Interviewer: The target is the N-terminal phage integrase SAM-like domain-containing protein from Streptomyces, possibly just one domain of it: MRAGVDDGTYVNPKAGAIRVSELVTLWLDGQTFDNRRTYQRHEQRIRLHVVPTPLGKMRVKDVSASALRDWLRGQRELLEDSTLRLVFNNLQSAFDLAVDDELIRKNPCHLRAV

The starting binder is an antibody Fv: VH: QVQLQQSGADLVRPGASVKLSCTASGFTSPNGAMHWVKQRPEQGLEWIGRIKPGKGTTKYAPKFQDKATLTADTSSNTAYLQLSSLTSEDTAVYYCGRGSLKISWGQGTTLTVSS VL: DIVMTQSQKLMSTSVGDRVSITCKASQIVNLPLAWYQQKPGQSPKPLIYLNTAQATGVPDRFTGSGSGTDFTLTINNVQSDDLADYFCLQISNGLITFGAGTKLELK

Backbone model:
Amino acid sequence: MRAGVDDGTYVNPKAGAIRVSELVTLWLDGQTFDNRRTYQRHEQRIRLHVVPTPLGKMRVKDVSASALRDWLRGQRELLEDSTLRLVFNNLQSAFDLAVDDELIRKNPCHLRAV
Amino acid sequence: QVQLQQSGADLVRPGASVKLSCTASGFTSPNGAMHWVKQRPEQGLEWIGRIKPGKGTTKYAPKFQDKATLTADTSSNTAYLQLSSLTSEDTAVYYCGRGSLKISWGQGTTLTVSS
Amino acid sequence: DIVMTQSQKLMSTSVGDRVSITCKASQIVNLPLAWYQQKPGQSPKPLIYLNTAQATGVPDRFTGSGSGTDFTLTINNVQSDDLADYFCLQISNGLITFGAGTKLELK
């Protein structure tokens, strides 16, 4: 995939610059939940456990398996495993959205080392 | 890259129903939202609604809630817009679009409602 | 609900000029804003997404800028092929909201 000028050598440095926190918030905004309480739970978990973290501040295009492992390690000290799995599933779904829209080629949550 | 192919132009009479189709290809994930948009001659674009193909969940603009029905067939990657009780106000070009952050658009389907 | 306003409906220009098309949101937009080009009889073509990122195949002379409520599409060195309608759009709560468009024509 090329971006920018017709000669095909230029890549727009702002392509894929959206932050993980912005991506997951956009993903959440597009979801339909059975009730308001379920929405509020997902919103709270994202706001507390993704947005303020180093992962949440990273550009989507720069997220690696190691960045996700570091995030998992940090959050395990704060969250029960079942809750952490739910937040990770939300991250995975948000990165799937980025793949769907061709912002990244692969979902980093699907990498083997994660 | 994502490509969207829409069904051909249609001429229908008032009071009838019509079902427009939009087939997507060139994507890596089957879960992209499918939007429908109406554009009347010399007028702006109006969002009709969207469907998420996997679960079939929909959201509609209030204006279109009683006019439009969105469905999808995941086996053929095709989304459908059904318009009921057609009037001359329904004469327009209808576009489908795929995505949420960056939307890929189909070529449009011209619908003419005429007696 | 967010209203996207493009105050200039028609702009006249000459080949080689620099043109700025504006879009104002009724509220702060925390979701990505996009710019689209539409020529007669054609579907909308993406130019800019995520406020500033050029879509694939879009020349560098198209740039997007702005944040909050005020957004601008700038076309440098206007070409005859750039004569079209230009509109902004954004997605909020799953709804797409469009600006009414600005038509760019030759003087």

Where does it sit?

Designer: On a largely helical surface, where hydrophobic L26, L97 and L103 lie among acidic D29, D100, D101 and E102. Antibody residues are marked VH or VL and numbered sequentially along each chain; unmarked residues are the target's. All structures and outcomes here are computed predictions, and real binding may differ.

Interviewer: Each step mutates the parent sequence, the best design so far. What does VH G32I do in CDR-H1?

Designer: It is predicted to impair binding. The glycine only grazes D100, and with isoleucine there is no reliable pose to examine. A branched side chain may not fit.

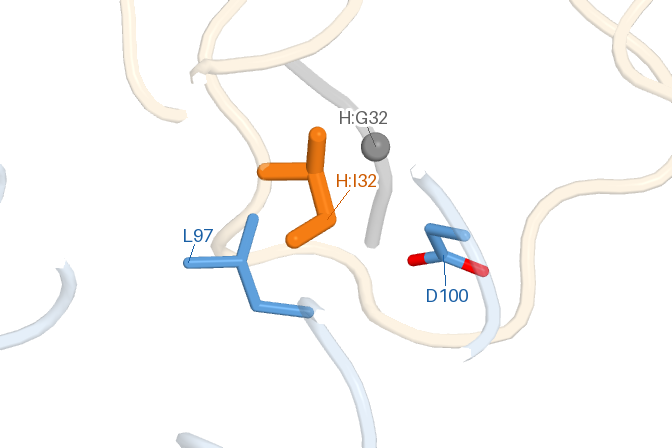
VH G32I near target L97 and D100, with the old side chain gray, the new one orange and target residues blue. Here and below, any dashes link polar atoms that lie close in one sampled model; some don't hold up in repeat predictions, and the text doesn't count them.

Interviewer: And VL T52M, in CDR-L2?

Designer: Predicted binding stays about level. The threonine brushes K14, while the longer methionine finds no lasting partner and the pose shifts.

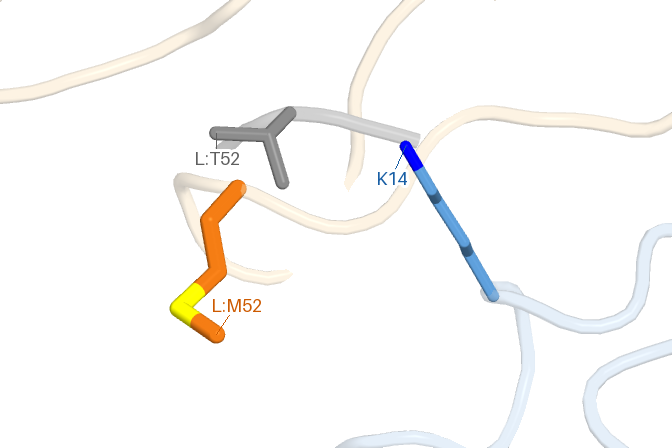
VL T52M with target K14.

Interviewer: What about VH G99K, in CDR-H3?

Designer: Little change in binding is expected. The glycine lies at the edge of D101, yet lysine makes no stable contact despite its complementary charge. The pose moves, and hydrogen bonds are traded: VH T28 replaces VH S29 in bonding to D100, while those from VH S100 to D101 and VL N93 to D29 disappear.

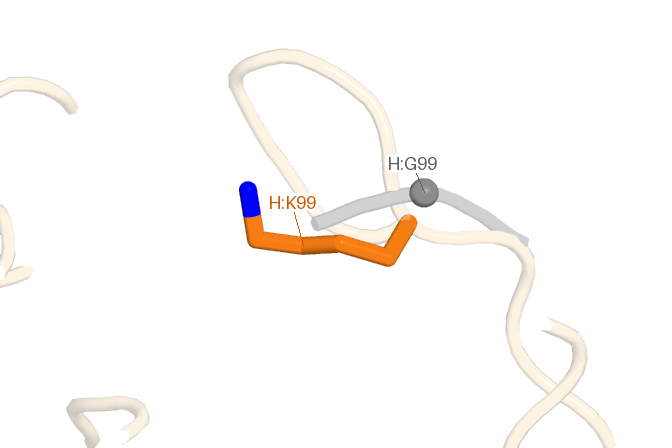
VH G99K, with the old binder laid onto the new pose and no target residue close enough to draw.

Interviewer: How does VL S92L fare in CDR-L3?

Designer: It is predicted to leave binding much as it is. Serine and leucine both just skim D29, and leucine offers little to a carboxylate. In the shifted pose, VH T28 bonds to D100 and VH R50 to T32, but VH S29 loses its bond and VH L101 leaves L97.

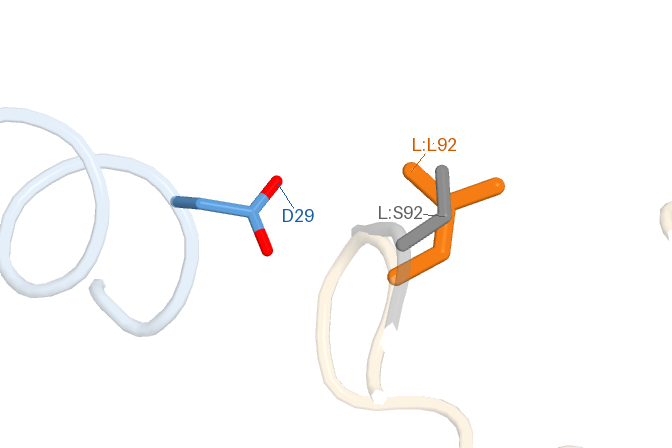
VL S92L with target D29.

Interviewer: And VH R98Q, at the base of CDR-H3?

Designer: This mutation is predicted to impair binding, and no trustworthy pose emerges. The arginine has only marginal contact with D100, so the cause is uncertain. Its charge may suit the acidic surface, or it may support the loop.

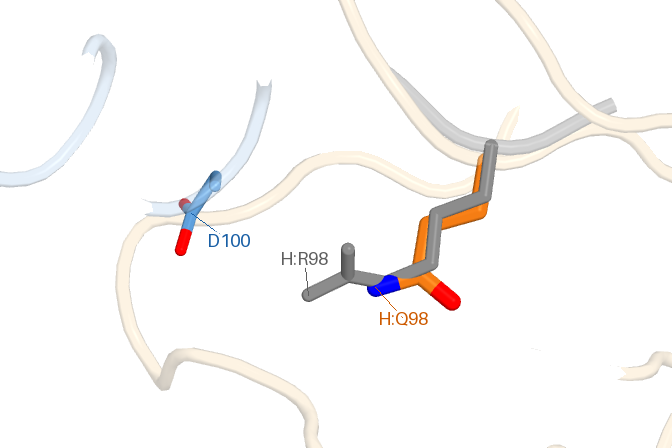
VH R98Q with target D100.

Interviewer: What happens with VH G26N, in CDR-H1?

Designer: Modelled binding hardly moves. The glycine's faint contact with E102 goes, and asparagine holds nothing steadily. VH V2 packs against E102 and VH T28 hydrogen-bonds to it, without net benefit.

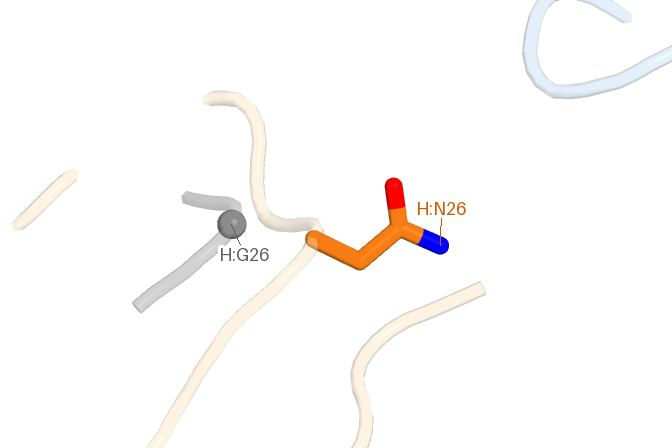
VH G26N, with no target residue close enough to draw.

Interviewer: What does VH G99T/S100F do to CDR-H3?

Designer: The pair is predicted to improve binding and becomes the parent sequence. VH S100 offers a backbone hydrogen bond to D101, whereas phenylalanine lies against L23, L26, W27, L97 and D101. VH T99 has no consistent contact. The pose shifts, VH L101 gives up its packing on L97 and D101, and VH T28 takes over the hydrogen bonding to D100. An aromatic ring covering a hydrophobic patch is a plausible explanation, though this step cannot separate the mutations.

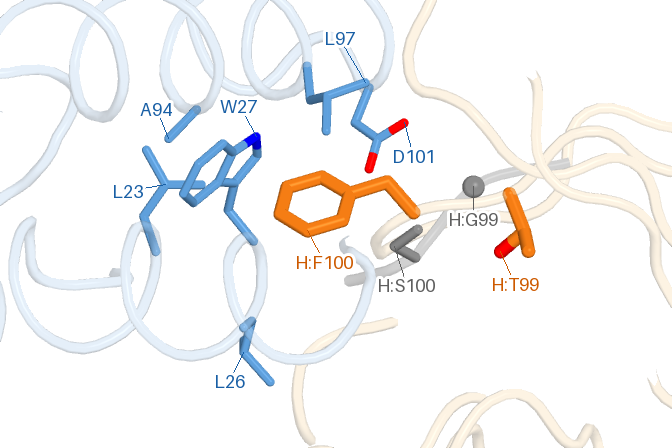
VH G99T/S100F with target L23, L26, W27, A94, L97 and D101.

Interviewer: What about VL T52F?

Designer: No real difference in binding is predicted. Threonine has no regular partner in this parent, while the ring rests against K14, and VH R50 gains a bond to T32. Since methionine is also neutral here, the position seems peripheral.

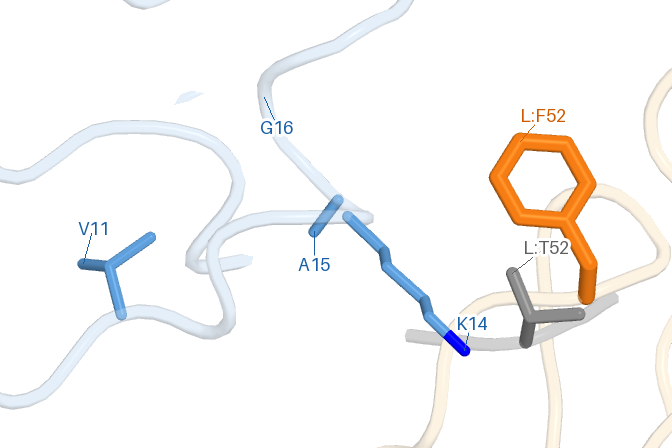
VL T52F with target V11, K14, A15 and G16.

Interviewer: And VH K52F/T99G, changing CDR-H2 and restoring the CDR-H3 glycine?

Designer: Together they are predicted to improve binding greatly, and both carry forward. The lysine's hydrogen bonds to the G30 and Q31 backbone give way to a ring lightly touching G30, Q31 and T32. The restored glycine just reaches D101. VH F100 trades packing on D101 for a backbone hydrogen bond to it, and VH R50 bonds to T32, although VH R98 loses a salt bridge with D100. Glycine may let the loop settle, but neither mutation can take the credit alone.

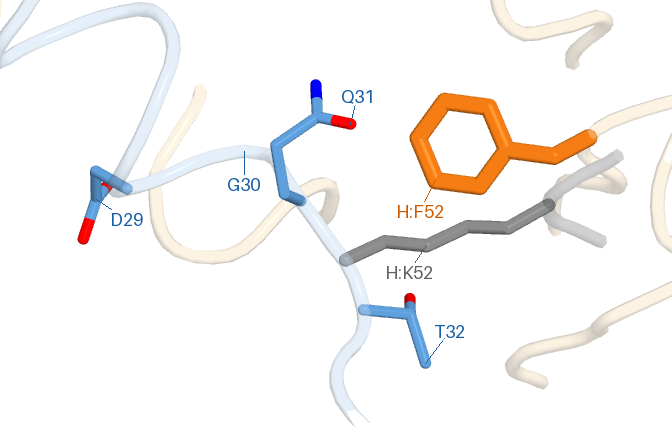
VH K52F with target D29, G30, Q31 and T32.

Interviewer: What comes of VL Q54R, in CDR-L2?

Designer: Binding is expected to stay about the same. Both residues hydrogen-bond to N12 through their own backbone, which probably makes the side chain unimportant.

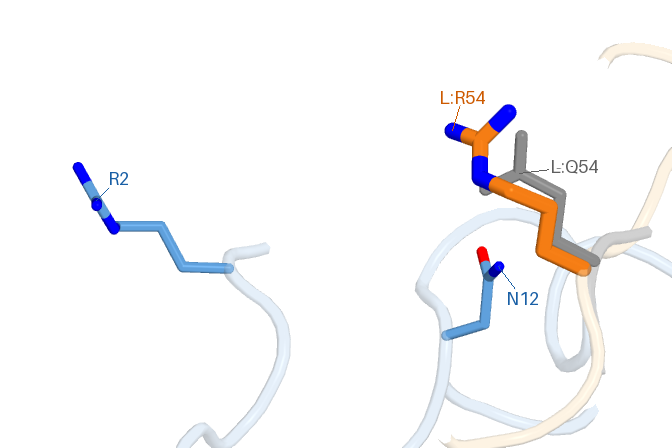
VL Q54R with target R2 and N12.

Interviewer: How does VH G32I behave in this parent sequence?

Designer: Here it is predicted to impair binding severely. Isoleucine packs against L97, which glycine merely grazes. VH F52 also gains packing on T32, and VH R98 recovers its salt bridge, but VH F100 loses its backbone bond to D101. The added bulk may unseat CDR-H3.

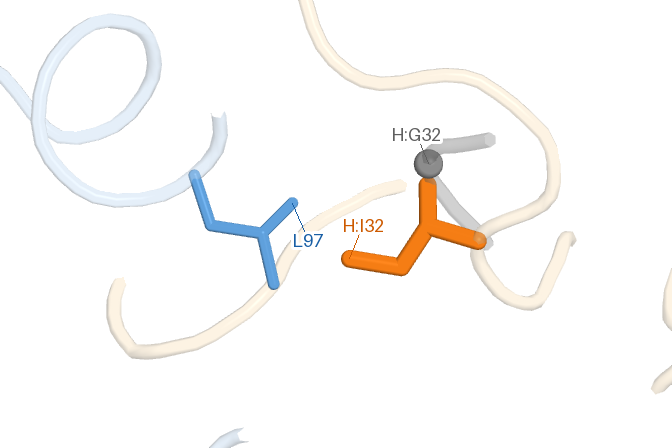
VH G32I with target L97.

Interviewer: And VH T57S, in CDR-H2?

Designer: The prediction is essentially unchanged binding. The smaller serine sits closer against T32, which also gains packing from VH F52 and a hydrogen bond from VH K55. These contacts at the rim seem to count for little.

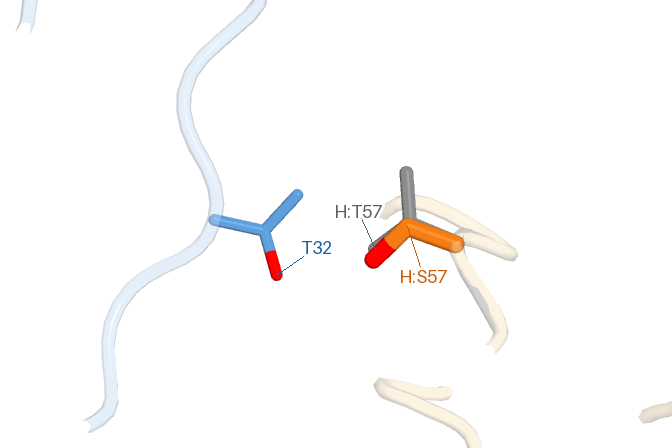
VH T57S with target T32.

Interviewer: What about VH G32K?

Designer: That is predicted to impair binding sharply. Unlike glycine, lysine packs against L97 and D100 and forms a salt bridge with D100. However, VH T28 loses its backbone bond to D100, and VH K102 its bond to the D101 backbone. Taken with isoleucine, this suggests that a large side chain here disrupts its neighbours, whatever its chemistry.

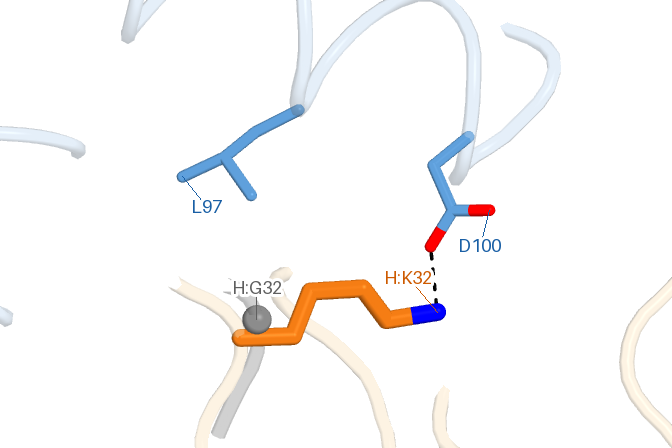
VH G32K with target L97 and D100.

Interviewer: What does VL P32Q do in CDR-L1?

Designer: It is predicted to improve binding, so it joins the parent sequence. Glutamine lies against L26 just as proline does. The gains come elsewhere, with VH F52 packing on Q31, VH T57 on T32 and VH L101 on L103. Replacing rigid proline may let the Fv settle better, though the local contact doesn't explain the result.

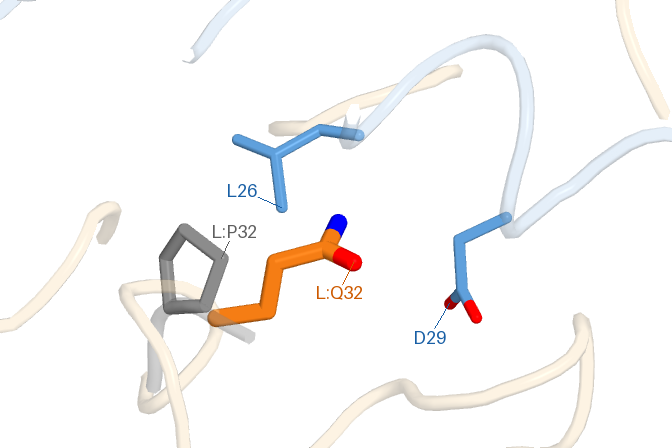
VL P32Q with target L26 and D29.

Interviewer: And VH G99H?

Designer: The mutation is predicted to impair binding heavily. Histidine loses the glycine's light touch on D101 and finds no stable partner. VH T28 and VH N31 gain contacts with D96 and L97, but VH L101 leaves L26, VH F52 leaves Q31 and VH R50 releases T32. Lysine is tolerated in the starting design, so the cost may depend on side-chain shape or on the loop now carrying VH F100.

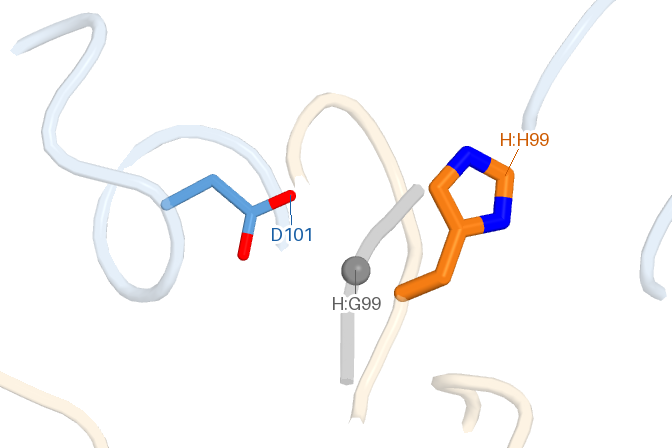
VH G99H with target D101.

Interviewer: How about VL A53D, in CDR-L2?

Designer: Predicted binding is roughly unaffected. Alanine nestles against K14 and A15, whereas aspartate only brushes L103 and forms no salt bridge with K14. VL L50 loses A15, VL Q54 loses N12 and VH L101 loses L103. The contacts don't explain why this costs so little.

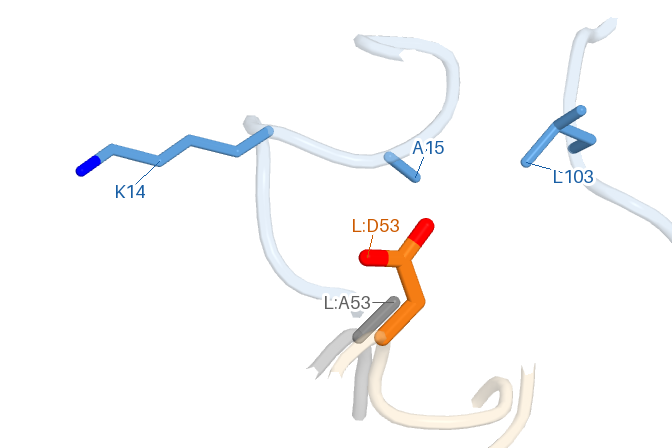
VL A53D with target K14, A15 and L103.

Interviewer: And VL S92K?

Designer: This one is predicted to improve binding and is kept. Lysine, like serine, scarcely reaches D29. But VL Q32 now hydrogen-bonds to D29 and VH F100 packs on D101, while VH T57 leaves T32 and VH L101 leaves L103. Since leucine is neutral here in the starting design, positive charge near D29 may be what helps, even without a salt bridge.

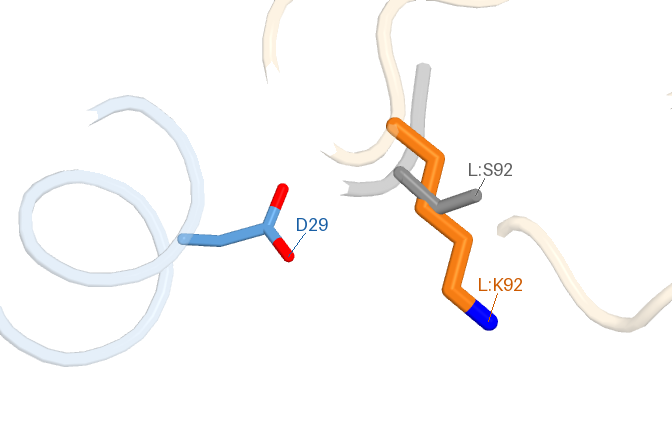
VL S92K with target D29.

Interviewer: Which design comes out best overall?

Designer: The one carrying VH K52F/S100F and VL P32Q/S92K: VH: QVQLQQSGADLVRPGASVKLSCTASGFTSPNGAMHWVKQRPEQGLEWIGRIFPGKGTTKYAPKFQDKATLTADTSSNTAYLQLSSLTSEDTAVYYCGRGFLKISWGQGTTLTVSS VL: DIVMTQSQKLMSTSVGDRVSITCKASQIVNLQLAWYQQKPGQSPKPLIYLNTAQATGVPDRFTGSGSGTDFTLTINNVQSDDLADYFCLQIKNGLITFGAGTKLELK

It is predicted to bind far better than the start, with a confidently modelled interface.

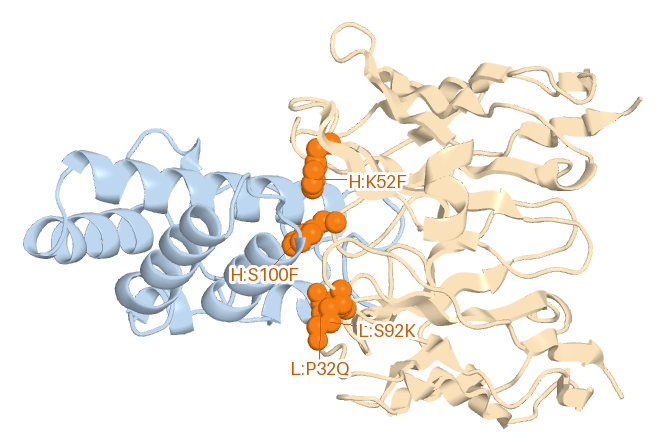
The final complex, with the target pale blue, the binder pale orange and side chains that differ from the start as orange spheres.

Interviewer: So what does this target want from a binder?

Designer: The predictions favor an aromatic side chain at VH 100, covering L23, L26, W27 and L97, with hydrogen bonds to the acidic residues alongside. The backbone of VH F100, L101 and K102 holds D101, VH T28 and S29 hold D100, and VH K102 forms a salt bridge with E102. Hydrophobic VL L31, Y49 and L50 extend the packing across L26, A15, I18 and L103.

Near D29, they favor polar glutamine at VL 32 and positive lysine at VL 92. Phenylalanine at VH 52 belongs to the best design too, although its own contribution is not isolated.

They favor keeping arginine at VH 98 and glycine at VH 32 and VH 99. Avoid bulk at those glycines, even when it offers new packing or a salt bridge, and expect little from the mutations tried at VL 52 to 54, VH 26 and VH 57. On this surface, preserving the modelled backbone bonds to D100 and D101 appears to matter more than adding contacts.